# Shaping a minibinder for a Fusarium protein

The target is a fungal N-terminal domain-containing protein from Fusarium, possibly just one domain of it. The binding site is a largely helical surface, with nonpolar side chains set among charged and polar ones.

Target sequence: MGCLSVAASCIAVIQAVDQTYKVISQFVRDCKEAKSDLASVSQELTTLTRTLTQLKDLVPDGSNFADSDLTNNTKRDIREIISSCLTVANDVNDVLSSYEGKLTALSWATKGKRKVATSKMLLETNRRALSLAVDTIALATAQHIKQDTSNILDDTTQMRGDIHHLVAKIRNLEEMVAEKDPNDPRTYMLMR

Starting binder: MTVEELYAELDEIYDEAKAARRKIRATPPDTPEGRRRFRRLQALKDEWSLAGRRFQRRLRRER

Here is the predicted structure of the unmutated complex.
Amino acid sequence: MGCLSVAASCIAVIQAVDQTYKVISQFVRDCKEAKSDLASVSQELTTLTRTLTQLKDLVPDGSNFADSDLTNNTKRDIREIISSCLTVANDVNDVLSSYEGKLTALSWATKGKRKVATSKMLLETNRRALSLAVDTIALATAQHIKQDTSNILDDTTQMRGDIHHLVAKIRNLEEMVAEKDPNDPRTYMLMR
Amino acid sequence: MTVEELYAELDEIYDEAKAARRKIRATPPDTPEGRRRFRRLQALKDEWSLAGRRFQRRLRRER
Repeated sequence: MGCLSVAASCIAVIQAVDQTYKVISQFVRDCKEAKSDLASVSQELTTLTRTLTQLKDLVPDGSNFADSDLTNNTKRDIREIISSCLTVANDVNDVLSSYEGKLTALSWATKGKRKVATSKMLLETNRRALSLAVDTIALATAQHIKQDTSNILDDTTQMRGDIHHLVAKIRNLEEMVAEKDPNDPRTYMLMR
Repeated sequence: MTVEELYAELDEIYDEAKAARRKIRATPPDTPEGRRRFRRLQALKDEWSLAGRRFQRRLRRER
């Protein structure tokens, strides 16, 4: 368990997203009635992956003008948002796993549907917070607004390496999902 | 405030932030207007964080 950096937090969230995709894919195959109800959760997970990729693209390998007002508080805020996304993704995984082998249309309609809808709202809220944080960093750079880069530069170098690795893992996940179920809409969304 | 009202508040703040983003992109860098518009976006991000924490606490209570 090393120290948590922004890049390490991204890896943890993507691992949780991967587990959640696997559970949702199995759930959809076993219970067709739930497919449309889960479509919006699958869309938020896809959007979350894209937002994490945008954060990766902001790692300043192409921006030497990294002087900005960004502070350690901003890095802590991003870490907190990513940790919250991980918690929500794990909650979705836990809900779907709790029905493993016992799922019926009745248990979904009474309890599972509401819990998944709650998790979707939480996931969307945290994903939007991450998008705002990413936008703030990108616009500070574009506006040449000075930021404190001392601690950020060290984290950014490690984060760039870890995010590159993370993108490779996402691509491998997309290929594995495509091989198992090439007609899965989430597979097509991830390939885009 | 209800869950729906808190969620609607979040949507409003997000839409304002998207508009603020567009205004900053239309502003040349190194200008007082660009800096002022950037501070507005930062304020909206902070407002989002506060409203988001209230929303999440309410949802967790209702689980």

The 63-residue binder lays two helices and their connecting loop against this site. Each trial mutates the parent sequence, meaning the best binder so far, and is compared with it. All structures and binding effects here are computed, and none is measured.

## Trial 1

What consequence do Ala17→Gly and Phe38→Tyr have for binding?

Result: Predicted binding becomes much weaker, and no reliable complex emerges. In the parent, Ala17 grazes target Leu132, while Phe38 rests against target Thr136, Leu139, Ala140 and Ile145. Glycine may loosen the first helix, and tyrosine brings a hydroxyl to a mostly nonpolar patch, but their effects cannot be separated.

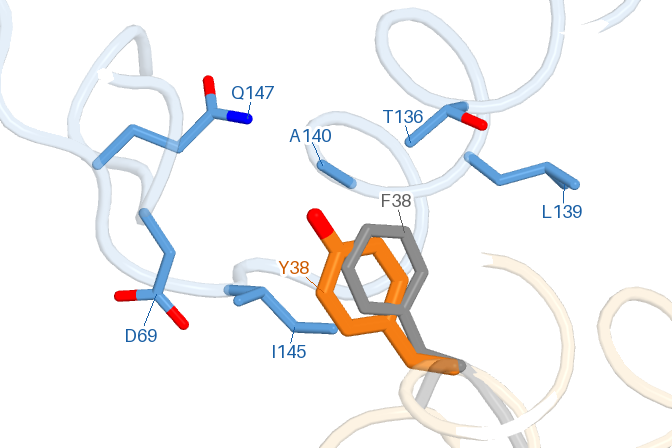
Phe38→Tyr, overlaid on the parent's pose near target Thr136, Leu139 and Ala140, with the old side chain gray, the new one orange and target residues blue. Throughout, dashed lines are the polar contacts of just the one model drawn; only those that persist from model to model count as bonds in the text.

## Trial 2

Should I worry that Gly52→Ala and Leu59→Tyr might wreck binding?

Result: Yes, binding is predicted to worsen. Ala52, like glycine, only brushes target Thr125. Tyr59 gives up leucine's contact with target Met121, reaches Val88 and hydrogen-bonds to Asp91 and Ser119. The binder shifts, and its Ile24 loses target Gln143, so the new bonds may come at the expense of fit elsewhere.

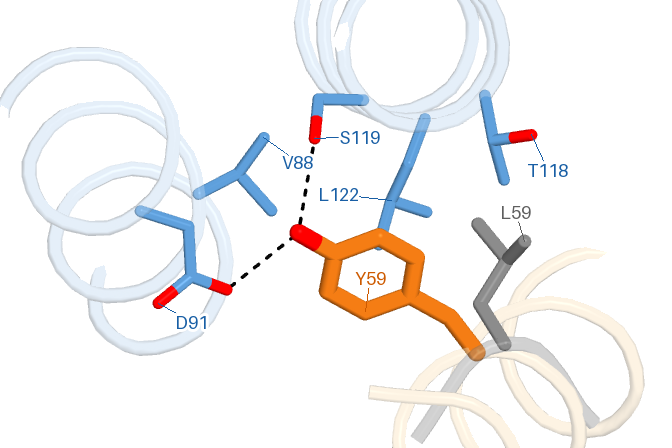
Leu59→Tyr near target Val88, Asp91 and Ser119, with the old binder overlaid on the new pose.

## Trial 3

What happens to binding with Leu59→Val?

Result: Predicted binding is roughly unchanged, so the parent stays. The shorter valine still meets target Thr118 and Leu122 but misses Met121. A new salt bridge from binder Arg63 to target Asp91 may offset that loss.

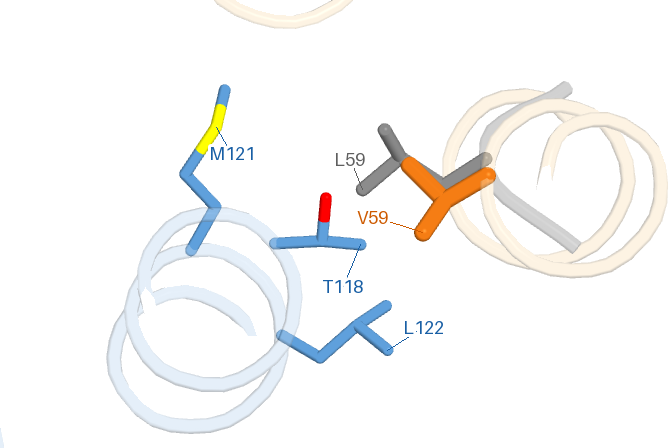
Leu59→Val beside target Thr118, Met121 and Leu122.

## Trial 4

How does Ser49→Ile alter the way the binder recognises the target?

Result: Predicted recognition improves, and Ile49 joins the parent sequence. Serine has no lasting contact, whereas isoleucine reaches from the second helix to target Asp77 and Ile81. Covering Ile81 with a nonpolar side chain probably explains the gain. The binder also shifts, bringing its Leu41 against target Thr136 and drawing its Ile24 away from target Gln143.

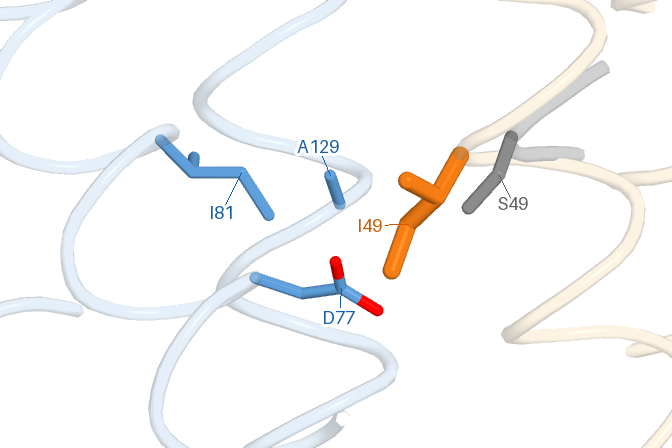
Ser49→Ile beside target Asp77, Ile81 and Ala129.

## Trial 5

Is there any binding benefit from Phe38→Arg and Arg53→Ala?

Result: None; they are a large predicted liability, leaving no dependable binding arrangement. Arginine puts a charge where Phe38 covers target Thr136, Leu139 and Ala140. Alanine removes Arg53's salt bridges to target Asp77 and Glu80. Either could be responsible.

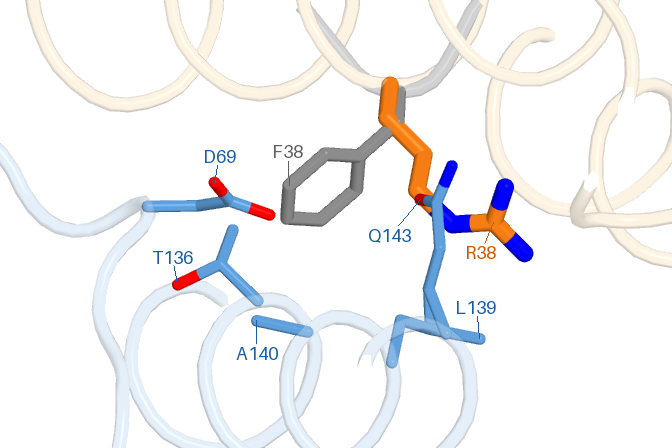
Phe38→Arg, overlaid on the parent's pose near target Thr136, Leu139 and Ala140.

## Trial 6

Briefly, what do Gln42→Ala and Arg63→Gln do to binding?

Result: They improve it in the prediction, and both are carried forward. Ala42 retains only a trace of glutamine's contact with target Thr136. At the binder's tip, Gln63 stays against target Thr118 but lacks arginine's salt bridge to Asp91. These contacts do not explain the gain, though removing a positive charge near target Arg114 and Lys115 might help.

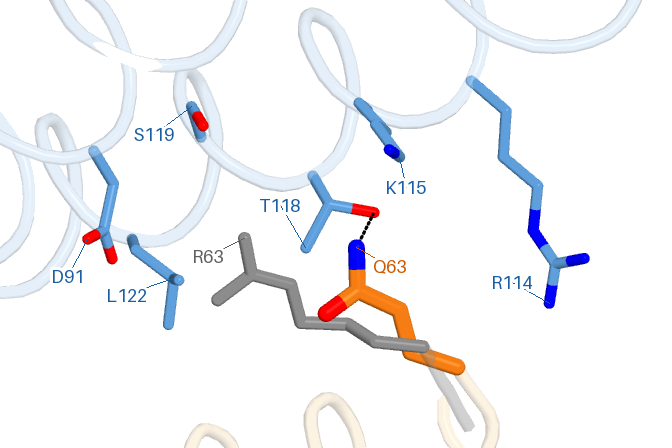
Arg63→Gln among target Asp91, Arg114, Lys115 and Thr118.

## Trial 7

What consequence do Arg21→Glu, Ala42→Val and Ile49→Val have for binding?

Result: Binding is predicted to become far weaker. Arg21's salt bridge with target Asp135 gives way to two negative charges side by side. Val42 meets target Leu70, while Val49 keeps target Asp77 but loses Ile81. Repulsion and lost nonpolar contact are both plausible causes, and a new bridge from binder Lys18 to target Asp135 does not rescue the shifted complex.

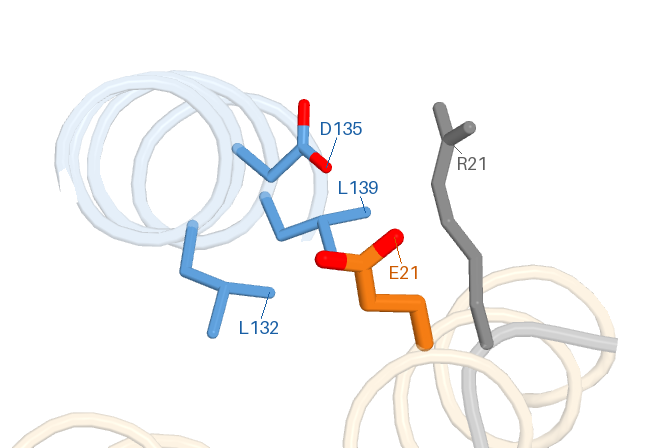
Arg21→Glu beside target Leu132, Asp135 and Leu139.

## Trial 8

Is Phe55→Tyr a reason to worry about binding?

Result: No, it seems to leave predicted binding alone, and the parent keeps Phe55. Either ring lies against target Met121. The added hydroxyl finds no partner on the target, suggesting that the ring supplies the useful contact.

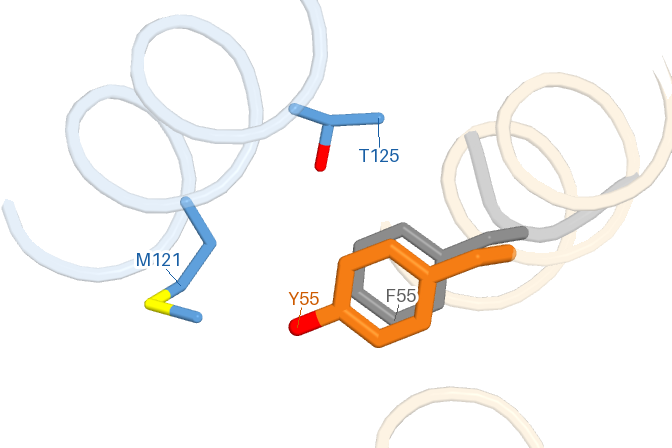
Phe55→Tyr beside target Met121 and Thr125.

## Trial 9

What happens to binding if we go with Leu10→His and Lys45→His?

Result: Predicted binding gets much weaker, with no convincing placement of the binder. Leu10 has little contact with target Thr125, but Lys45 stretches across target Leu132, Ala133 and Thr136. A short, polar ring may replace that long chain poorly, or His10 may disturb the binder's own fold.

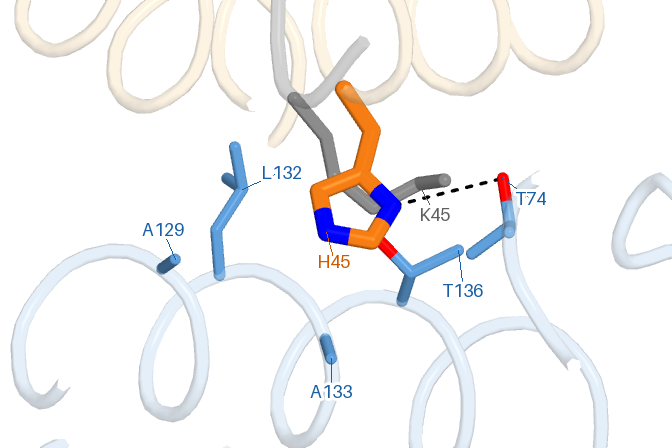
Lys45→His near target Thr74, Leu132, Ala133 and Thr136.

## Trial 10

How do Phe38→Tyr, Arg53→Met and Leu59→Tyr alter recognition of the target?

Result: Predicted recognition worsens sharply. Tyr38 keeps the ring's contacts and adds target Gln143. Met53 still touches target Asp77 and Glu80 but cannot form salt bridges, and Tyr59 loses target Met121. As in trial 2, Tyr59 accompanies a shifted pose and a poorer outcome, though neither trial isolates it.

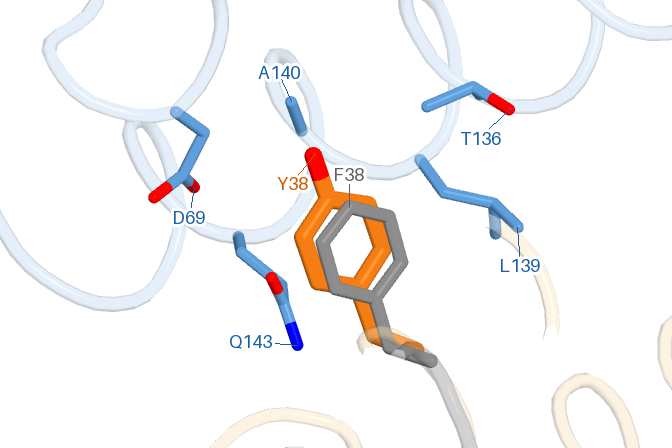
Phe38→Tyr beside target Thr136, Leu139, Ala140 and Gln143.

## Trial 11

Do Tyr14→Ala and Ile24→Asp bring any binding benefit?

Result: No benefit and no harm are predicted, so neither is kept. Ala14 sheds most of tyrosine's contact with target Arg128 and Leu132, and Asp24 leaves target Leu139. Binder Asp11 also loses its salt bridge to target Arg128. These first-helix contacts appear dispensable here, perhaps because the binder's loop gains contacts with target Ala142 and Lys146.

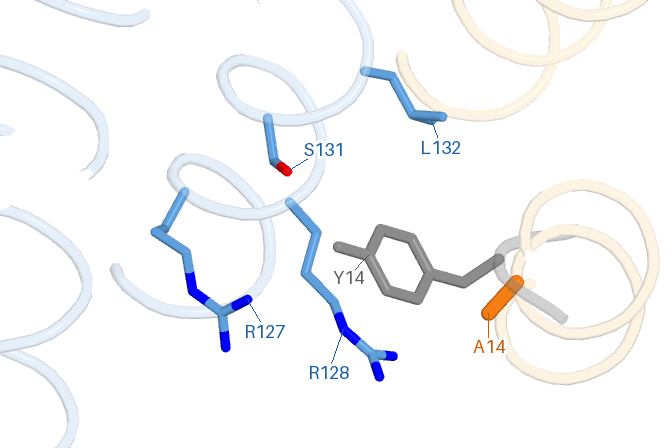
Tyr14→Ala near target Arg128 and Leu132.

## Trial 12

In short, how does Gly52→Glu affect binding?

Result: It severely impairs predicted binding. Glycine sits just within reach of target Thr125, and glutamate presses against it. Binder Trp48 loses its hydrogen bond to that residue's backbone, and binder Ile49 loses target Ile81. A long, charged side chain probably crowds the closely spaced helices.

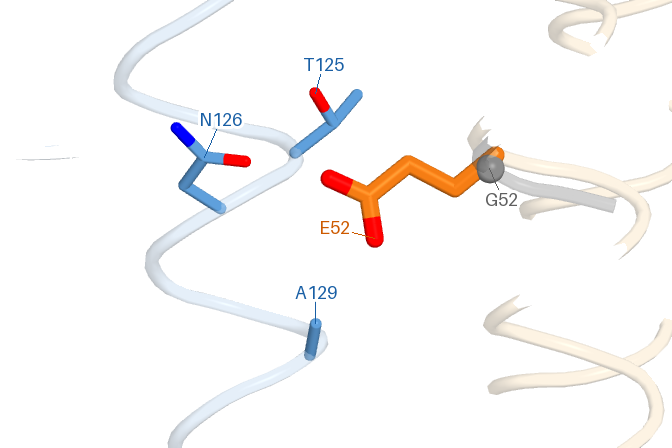
Gly52→Glu beside target Thr125, Asn126 and Ala129.

## Trial 13

What consequence do Gly34→Met and Leu59→Val have for binding?

Result: Computed binding becomes much weaker. Met34 skims target Gln143, where glycine has no stable contact. Val59 retains only target Leu122, losing Thr118 and Met121. Valine alone is tolerated in trial 3, which casts suspicion on Met34, but the parent has changed since then.

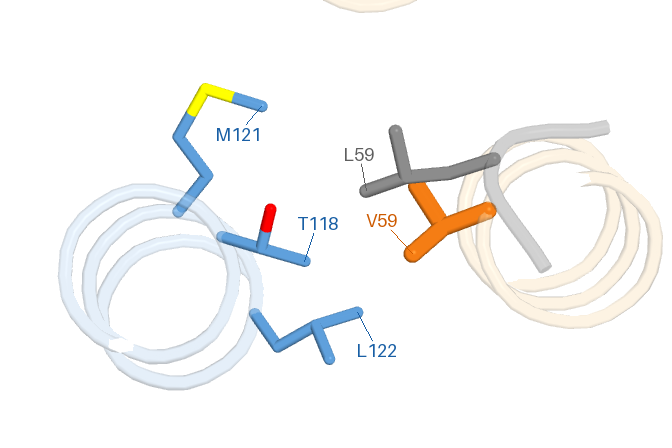
Leu59→Val near target Thr118, Met121 and Leu122.

## Trial 14

Should I worry about Leu10→Met, Phe38→Tyr and Arg53→Tyr?

Result: No, predicted binding is about the same, and the parent stands. Met10, like leucine, hardly reaches target Thr125. In a shifted pose, Tyr38 hydrogen-bonds to the backbone of target Thr136 and extends to Ile145 and Leu153. Tyr53 replaces the salt bridges with a hydrogen bond to target Glu80. Tyr38 can therefore be accommodated and Arg53 replaced, at least in this combination.

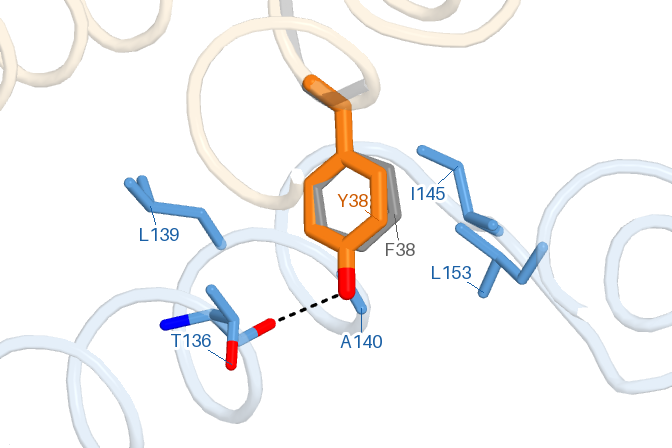
Phe38→Tyr near target Thr136, Ile145 and Leu153, with the old binder overlaid on the new pose.

## Trial 15

What happens to binding with Leu10→Phe and Ala17→Val?

Result: It gets far weaker in the prediction. Both larger residues make fuller contact, Phe10 with target Thr125 and Val17 with target Leu132. However, binder Tyr14 loses target Leu132 and binder Ile24 loses target Leu139. The extra bulk may unseat the first helix, and valine is also a poorer helix former than alanine.

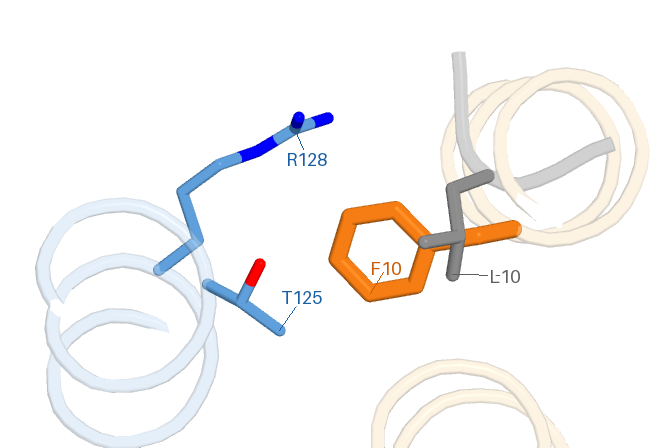
Leu10→Phe beside target Thr125 and Arg128.

## Trial 16

How does Ile49→Phe alter recognition of the target?

Result: Recognition is predicted to worsen greatly. The ring keeps target Asp77 and Ile81 and adds Ala129, but binder Leu41 and Lys45 lose target Thr136 and Ala133, respectively. The space that suits isoleucine seems too tight for a ring, which may prop the neighbouring helix turns away.

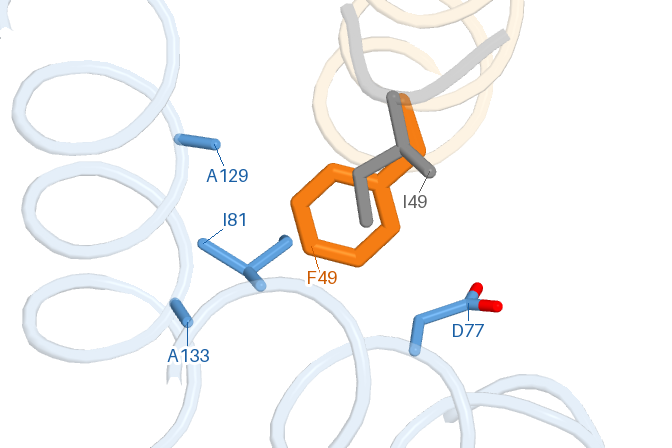
Ile49→Phe among target Asp77, Ile81, Ala129 and Ala133.

## Trial 17

Is there any binding benefit from Tyr14→Gln, Pro29→Leu and Trp48→Phe?

Result: Yes, there is a predicted benefit, and all three enter the parent sequence. Gln14 trades tyrosine's contacts with target Arg128 and Leu132 for a hydrogen bond to Arg128. In the loop, Leu29 lies against target Leu139 and Gln143, whereas proline meets Lys146. Phe48 keeps target Arg128, Ala129 and Leu132 but releases Thr125, which binder Phe55 now touches. The smaller ring and nonpolar loop contact may improve the fit, but no single mutation can take the credit.

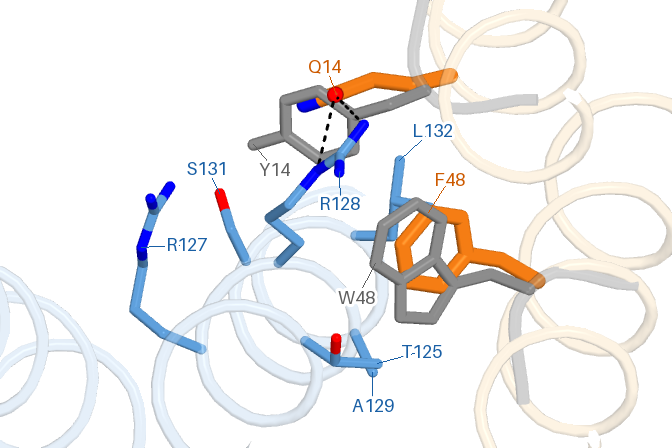
Trp48→Phe and Tyr14→Gln around target Thr125, Arg128, Ala129 and Leu132.

## Trial 18

Briefly, what do Leu41→Phe, Ala42→Val and Lys45→Arg do to binding?

Result: They have no appreciable predicted effect and are not kept. Phe41 extends beyond target Thr136 to Leu132, Asp135 and Leu139, and Val42 sits more firmly against Thr136. Arg45 preserves lysine's contacts along the helix but moves its hydrogen bond from target Thr74 to Thr136. Binder Phe38 loses target Leu70, so the added bulk may merely exchange some contacts for others.

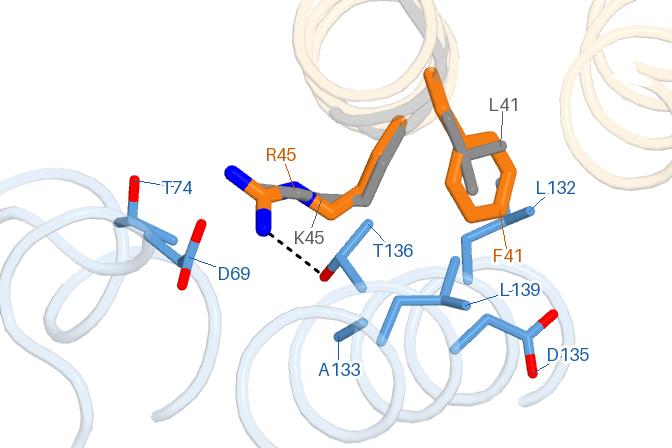
Lys45→Arg and Leu41→Phe near target Thr74, Leu132, Asp135, Thr136 and Leu139.

## What this target wants from a binder

The best design is the one from trial 17, carrying Tyr14→Gln, Pro29→Leu, Gln42→Ala, Trp48→Phe, Ser49→Ile and Arg63→Gln. Its interface is modelled with confidence, and its predicted binding is far better than the starting binder's.

Final binder: MTVEELYAELDEIQDEAKAARRKIRATPLDTPEGRRRFRRLAALKDEFILAGRRFQRRLRREQ

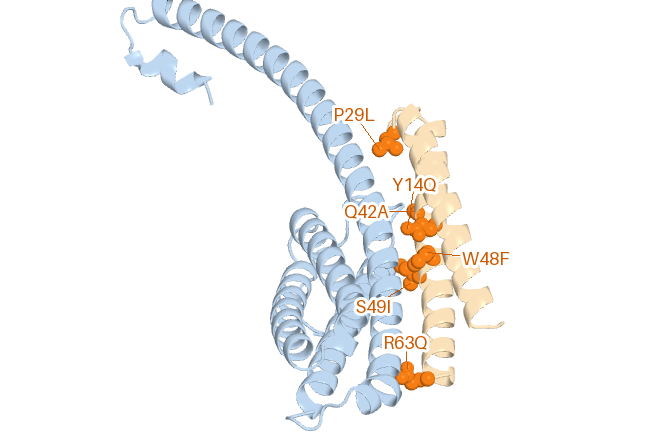
The final complex, with the target pale blue, the binder pale orange and side chains that differ from the start as orange spheres.

The predictions favor a largely nonpolar stripe on the binder's second helix, running along the target from Thr118 to Ala140. It has aromatic rings at 38, 48 and 55, a long side chain at 45 and leucine at 59. The clearest single gain is isoleucine at 49, against target Ile81. Leucine at loop position 29, alanine at 42 and glutamines at 14 and 63 are favored as parts of combinations.

Around that stripe, the preferred design matches the target's charges: binder Arg21 with target Asp135, Arg35 with Asp67 and Asp69, Arg53 with Asp77 and Glu80, and Asp11 with Arg128. The last two pairings can be lost in some combinations without predicted harm.

The predictions argue most directly against phenylalanine at 49 and glutamate in place of Gly52. Combined mutations also counsel caution with an acid at 21, arginine at 38, histidine at 45, tyrosine at 59, and added bulk at 17 or 34 or a ring at 10. Overall, they favor side chains that fit the available space while letting their neighbours stay in contact with the target.